# Fitting a nanobody to an ArnR1-like winged helix protein

How does a binder cover nonpolar side chains when acids and bases crowd around them? Shielding hydrocarbon from water is favorable, but burying a charge without a partner is costly. A nanobody faces this problem on our target, an ArnR1-like winged helix-turn-helix domain-containing protein.

Target sequence: MSGYIKERGENLNLKGRLKKRRSRAEIIVDILLAAMEEAKKTQIVYKANLNFRRVKKYLPYLEEKGLIVNTGSEYKTTEKGKQFLRVYQRMDEQLK

Starting nanobody: QVQLVESGGGLVQPGGSLRLSCAASGFQFGFYGMNWVRQPPGKGLEWVSGISALGEHTTYADSVEGRFTIIRDNDKKMVYLQMTSLKTEDTAVYYCAKDGPDSFLSGGFYYEHEGQGTQVTVSS

Backbone model:
Amino acid sequence: MSGYIKERGENLNLKGRLKKRRSRAEIIVDILLAAMEEAKKTQIVYKANLNFRRVKKYLPYLEEKGLIVNTGSEYKTTEKGKQFLRVYQRMDEQLK
Amino acid sequence: QVQLVESGGGLVQPGGSLRLSCAASGFQFGFYGMNWVRQPPGKGLEWVSGISALGEHTTYADSVEGRFTIIRDNDKKMVYLQMTSLKTEDTAVYYCAKDGPDSFLSGGFYYEHEGQGTQVTVSS
């Protein structure tokens, strides 16, 4: 939480909505967004609002699919991962 | 490094119009939703409006819906807030803000902003 509030000191719940469960694709999108500028596993857990059990499941899968790459202790979304994001965002935004 | 530079504020009379601009740099702009937030005199930050990464979905606080329009230009990395029918209660410093990466689980995630914001003053 604190890593994203350096320019702000307040928690802004802008839409007042809580989604109890995310689909698998939605979780993948959030992970890929969290690792856009390289991120440690702990940062991905925090930024994508997950737990370590979930991230241990998703990261190897995303690596295998070539959507994310492990650069040592950090992860970065690949160009293939960005293409996945763009396709998903186009579909999702059109159905809103 | 994320940088957001707001401009276009000023002094206007009630019923007037203004267009705010936000120049973004230092991140993959087209992959993130963007927002306007404001801080009225002596009060905390309040959310005004948001726009999805591709610009196809817009949202507004009840107090500004029908009067304000959020627009983005991903080629120029710009966000705009077109304000019309301004009221004295719209007086605030306006900041633009980048969405975080938890786009499908709203609540509890903080926005980032850089710079001093832009002052909007609505008075007779």

All structures and outcomes here are computed predictions, not measurements. Numbering runs sequentially along each chain, not by an antibody scheme. Every edit is to the binder, and each variant is built from and compared with the working design, the best so far.

## 1. F31E+F104H+H113A

Q: Where does F31E+F104H+H113A land relative to the starting design?

A: Far below it, with no reliable predicted pose. Binder F31 had nestled among target M36, K82, L85 and R86, and binder F104 against target E26, V29, Y88 and D92. Binder H113 had no steady partner. Putting a charge against hydrocarbon at position 31 plausibly hurts, but the edits cannot be separated.

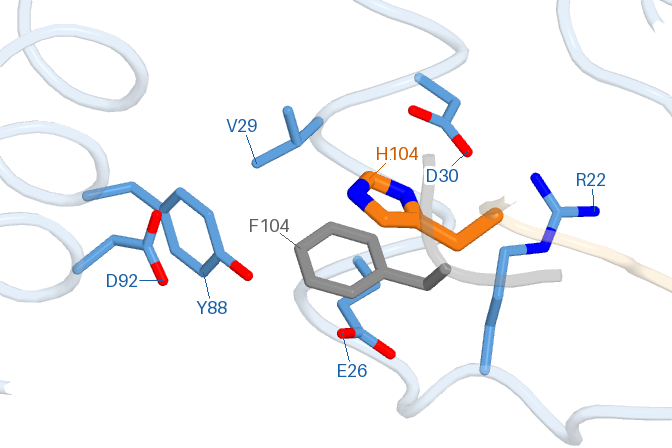
F104H near target E26, V29 and Y88, with the old side chain gray, the new one orange and target residues blue. Here and below, any dashes link polar atoms that lie close in one sampled model; the text counts only contacts that most of the models share.

## 2. F27Y+G30S+F31I+F104I

Q: Would F27Y+G30S+F31I+F104I compromise the binder's hold?

A: Yes, likely severely, and no dependable complex emerges. Binder F27 and G30 had only grazed the target. Isoleucine keeps positions 31 and 104 nonpolar, so either shape also matters or the peripheral edits interfere.

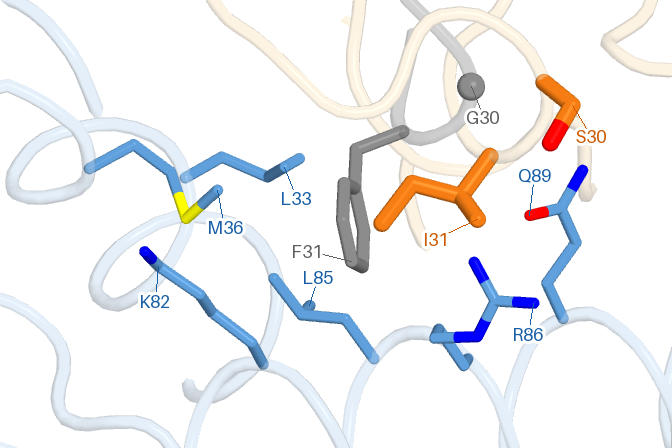
F31I and G30S near target M36, L85, R86 and Q89.

## 3. H57Q

Q: What happens to binding with H57Q?

A: It likely goes up. Binder H57 rested on target K96; in a shifted pose, glutamine keeps that contact and adds target E93. A flexible, neutral amide may suit these oppositely charged neighbors. H57Q enters the working design.

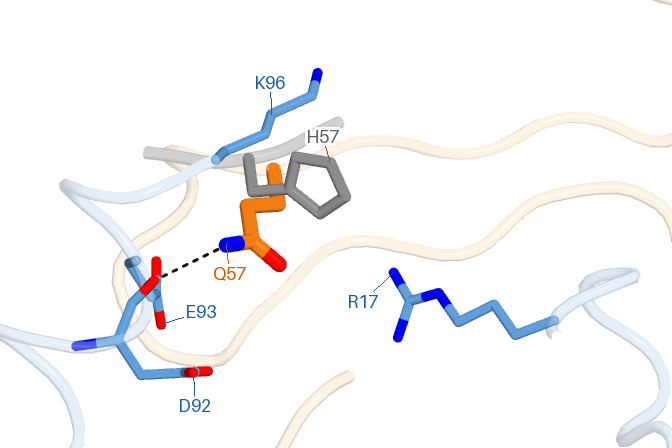
H57Q near target D92, E93 and K96.

## 4. G108Q

Q: Where does G108Q land relative to the working design?

A: About on par in the prediction, so it is not kept. Glycine brushed target Y4, and glutamine merely brushes target N13. The added side chain apparently finds little to hold.

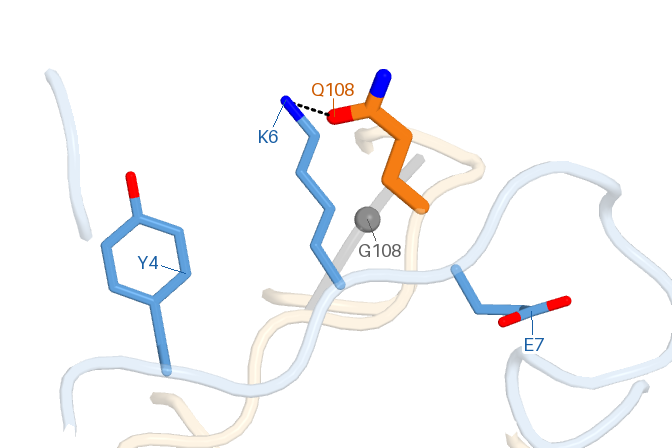
G108Q near target Y4, K6 and E7.

## 5. T58Y+F109W+Y111V

Q: Would T58Y+F109W+Y111V loosen the hold?

A: Unlikely; it probably stays the same, and the working design stands. As the pose shifts, binder W109 meets target E7 and binder T59 meets target L14, but binder V111 only skims target I5, where tyrosine had packed. Position 58 still lacks a steady partner. Gains and losses may cancel.

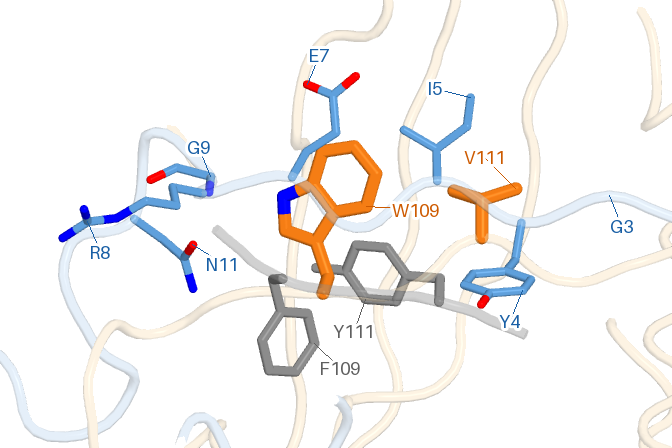
F109W and Y111V near target Y4, I5 and E7.

## 6. F31I+A53R+G55M+D99G

Q: What happens to binding with F31I+A53R+G55M+D99G?

A: It likely drops sharply, and the binder cannot be placed with confidence. The edits remove the F31 ring and the salt bridge from binder D99 to target K15. They also add bulk beside target E93, which had bonded to the backbone of binder A53. Any of these could be responsible.

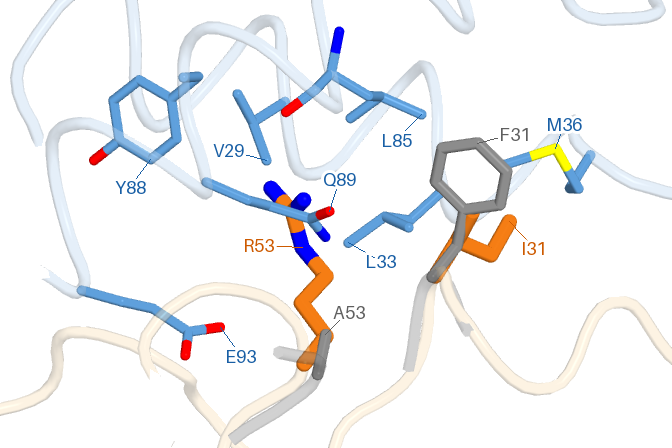
F31I and A53R near target M36, L85 and E93, with the variant laid onto the earlier pose.

## 7. Q57R

Q: Where does Q57R stand against the working design?

A: It is predicted to be about level, so glutamine stays. In a shifted pose, arginine keeps target K96 and forms a salt bridge with target D92, also bonding to its backbone. Packing on target E93 is lost, which may offset the new ion pair.

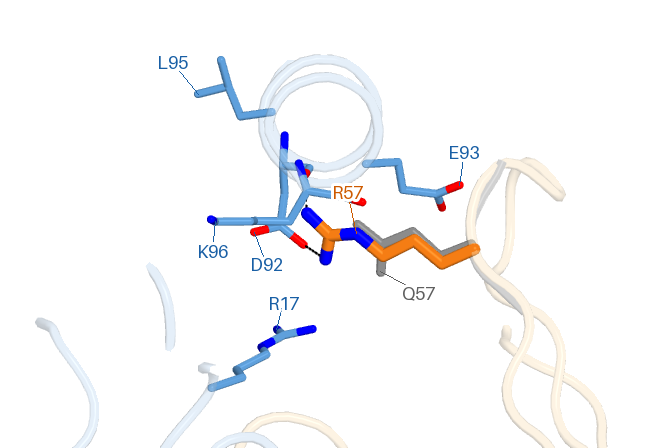
Q57R near target D92, E93 and K96.

## 8. Q57H+G108R+F109V+Y110N

Q: Would Q57H+G108R+F109V+Y110N compromise the hold?

A: Unlikely; it probably tightens, and all four edits carry forward. The contacts do not explain why. Binder H57 gives up target E93, binder N110 keeps target Y4 but loses target Y46, and binder R108 and V109 make only glancing contact. Since glutamine beat histidine earlier, the gain presumably comes from positions 108 to 110.

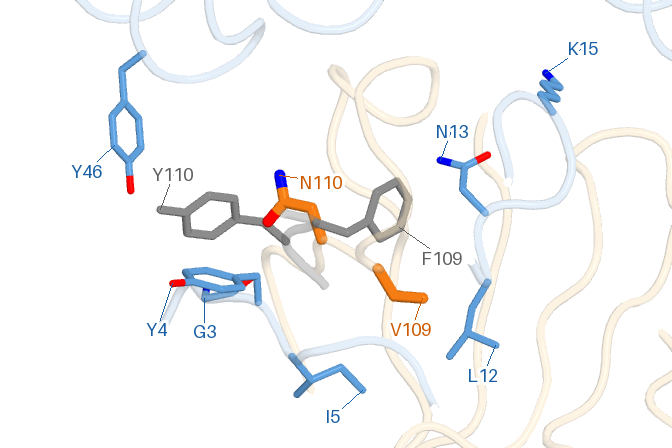
F109V and Y110N near target Y4, I5, L12 and Y46.

## 9. F104S

Q: What happens to binding with F104S?

A: It likely rises, and the edit is kept. Phenylalanine lay against target R22, E26, V29 and Y88, of which serine retains only R22. Binder L105 also loses its packing on target R22 and N49. In exchange, binder D102 gains a salt bridge to that arginine and a hydrogen bond to that asparagine, despite nearing the like charge of target D30. A smaller residue may let the loop settle into better polar pairings.

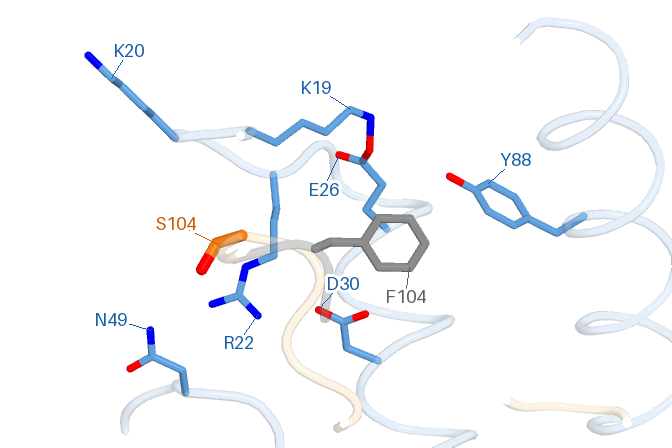
F104S near target R22, E26, N49 and Y88.

## 10. F31H+S104Y+S106D+Y111M

Q: Where does F31H+S104Y+S106D+Y111M land relative to the working design?

A: Far below it, without a trustworthy predicted pose. Position 31 turns more polar, bulk returns beside target R22, a charge replaces the serine on target L18, and the ring on target I5 disappears. No single edit can be blamed.

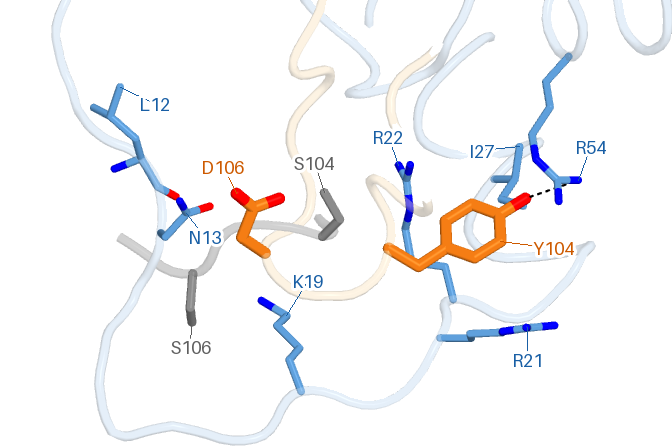
S104Y and S106D near target K19, R21 and R22.

## 11. S52N+L54H+S103D

Q: Would S52N+L54H+S103D weaken the hold?

A: Yes, probably greatly, and no convincing pose remains. Binder S52 had hydrogen-bonded to target E93, binder L54 had lain along target R86, Q89, R90 and E93, and binder S103 had bonded to target D30. Aspartate at 103 would face another acid, while the other edits may spoil the fit around target E93.

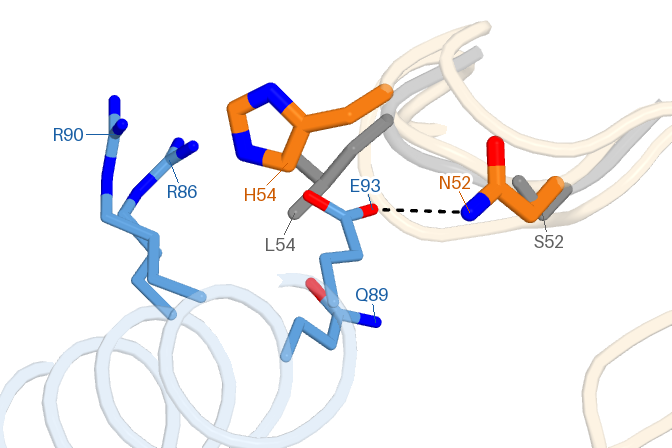
L54H and S52N near target R86, Q89, R90 and E93.

## 12. Q28E+H57R+P101Y

Q: What happens to binding with Q28E+H57R+P101Y?

A: It likely goes up, making this the working design. The pose shifts, and binder E28 adds a salt bridge to target K82, though it sits near the acidic target E37. Binder R57 pairs with target D92. Binder Y101 keeps proline's contacts with target L33, A34 and K47 but leaves D30. Matched charges may help, although no edit is isolated here.

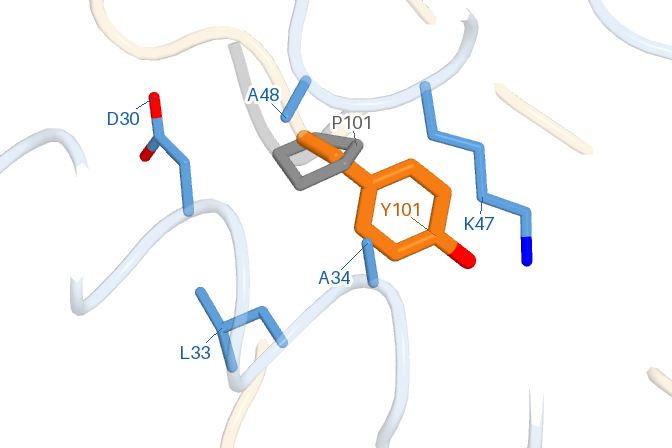
P101Y near target L33, A34 and K47.

## 13. F31Y+Y101R+N110D

Q: Where does F31Y+Y101R+N110D stand against the working design?

A: Far below it in the prediction. Binder Y31 keeps the contacts of phenylalanine, which points tentatively to the other edits. In the shifted pose, binder R101 leaves target L33 and A34, binder D110 leaves target Y4, and binder D102 loses its bridge to target R22. Arginine seems ill suited to a nonpolar patch bordered by lysine.

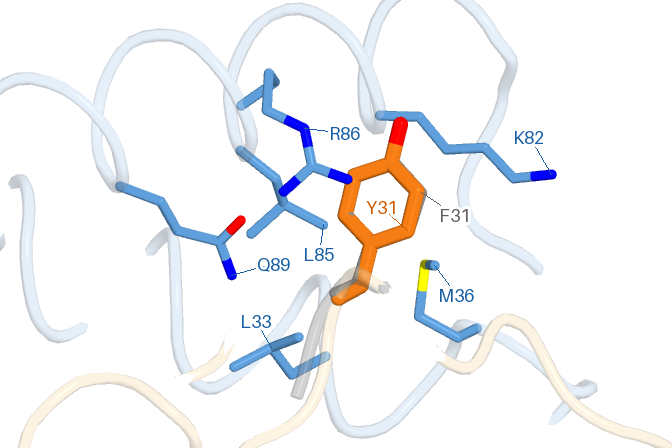
F31Y near target M36, K82, L85 and R86.

## 14. D102G

Q: Would D102G compromise the hold?

A: Yes, likely so. Glycine forfeits the salt bridge to target R22 and the hydrogen bond to target N49. The pose moves, and binder Y101 slips off target L33 and A34. Aspartate appears to brace the loop, outweighing any repulsion from target D30.

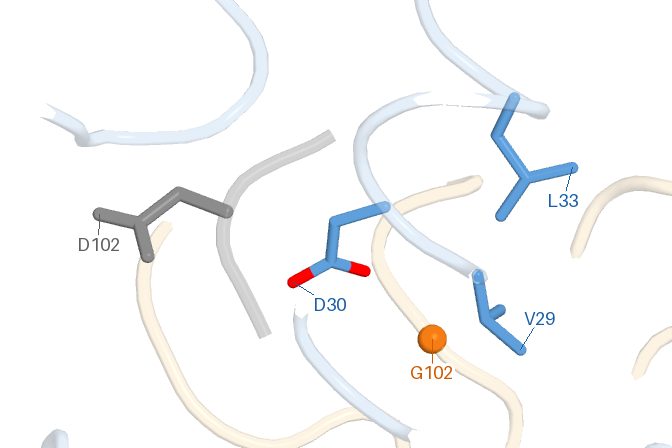
D102G near target V29, D30 and L33, with the old binder laid onto the new pose.

## 15. Y101W

Q: What happens to binding with Y101W?

A: It likely falls steeply. Tryptophan lies against target Y46 and K47, abandoning L33 and A34. As the pose shifts, binder D102 loses target N49 and binder N110 loses target Y4. The larger ring probably cannot fit where proline and tyrosine did.

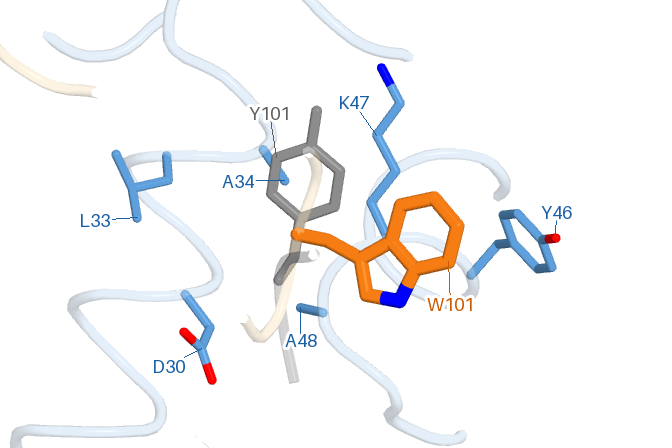
Y101W near target L33, A34, Y46 and K47.

## 16. Y32V+Y101R+Y111F

Q: Where does Y32V+Y101R+Y111F land relative to the working design?

A: It is predicted far below. Binder Y32 had packed against target L33 and M36 and bonded to the L33 backbone; valine makes no steady contact. Binder R101 only grazes target K47, and binder F111 keeps target I5 but loses a backbone bond to target G3. In the shifted pose, binder D102 also loses its polar partners. Uncovering target L33 at both positions 32 and 101 may be the main cost.

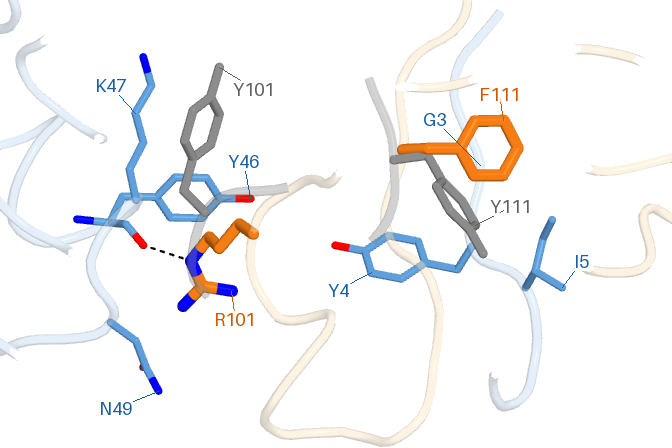
Y101R and Y111F near target G3, I5 and K47, with the old binder laid onto the new pose.

## What this target wants

The best design is variant 12, predicted to be far better than the start. It carries Q28E+H57R+P101Y+F104S+G108R+F109V+Y110N, and its interface is modelled with confidence.

Final sequence: QVQLVESGGGLVQPGGSLRLSCAASGFEFGFYGMNWVRQPPGKGLEWVSGISALGERTTYADSVEGRFTIIRDNDKKMVYLQMTSLKTEDTAVYYCAKDGYDSSLSGRVNYEHEGQGTQVTVSS

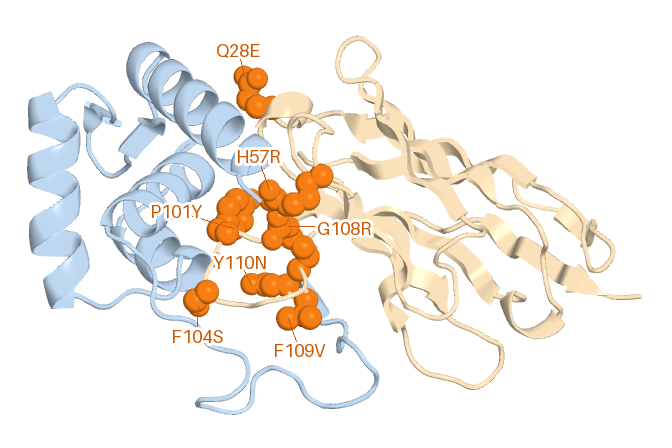
The final complex, with the target pale blue, the binder pale orange and side chains that differ from the start as orange spheres.

The predictions favor aromatic binder residues F31, Y32 and Y101 over the patch formed by target L33, A34, M36 and L85, although positions 31 and 32 were never edited alone. Binder S52 and the backbone of 53 to 56 supply hydrogen bonds to target E93, with L54 packing alongside. Binder V109 and Y111 cover target I5.

Around this core, they favor matched polar partners. The clearest is binder D102 with target R22 and N49, accompanied by a small serine at 104. Less certain are binder S103 with target D30, binder E28 with target K82, and glutamine or arginine at 57 near target K96.

They disfavor tryptophan at 101, glycine at 102 and phenylalanine at 104. Combined edits also caution against arginine at 101, an acid at 103 and removing the rings at 31 or 32. On this surface, fit and pairing appear to count for more than bulk.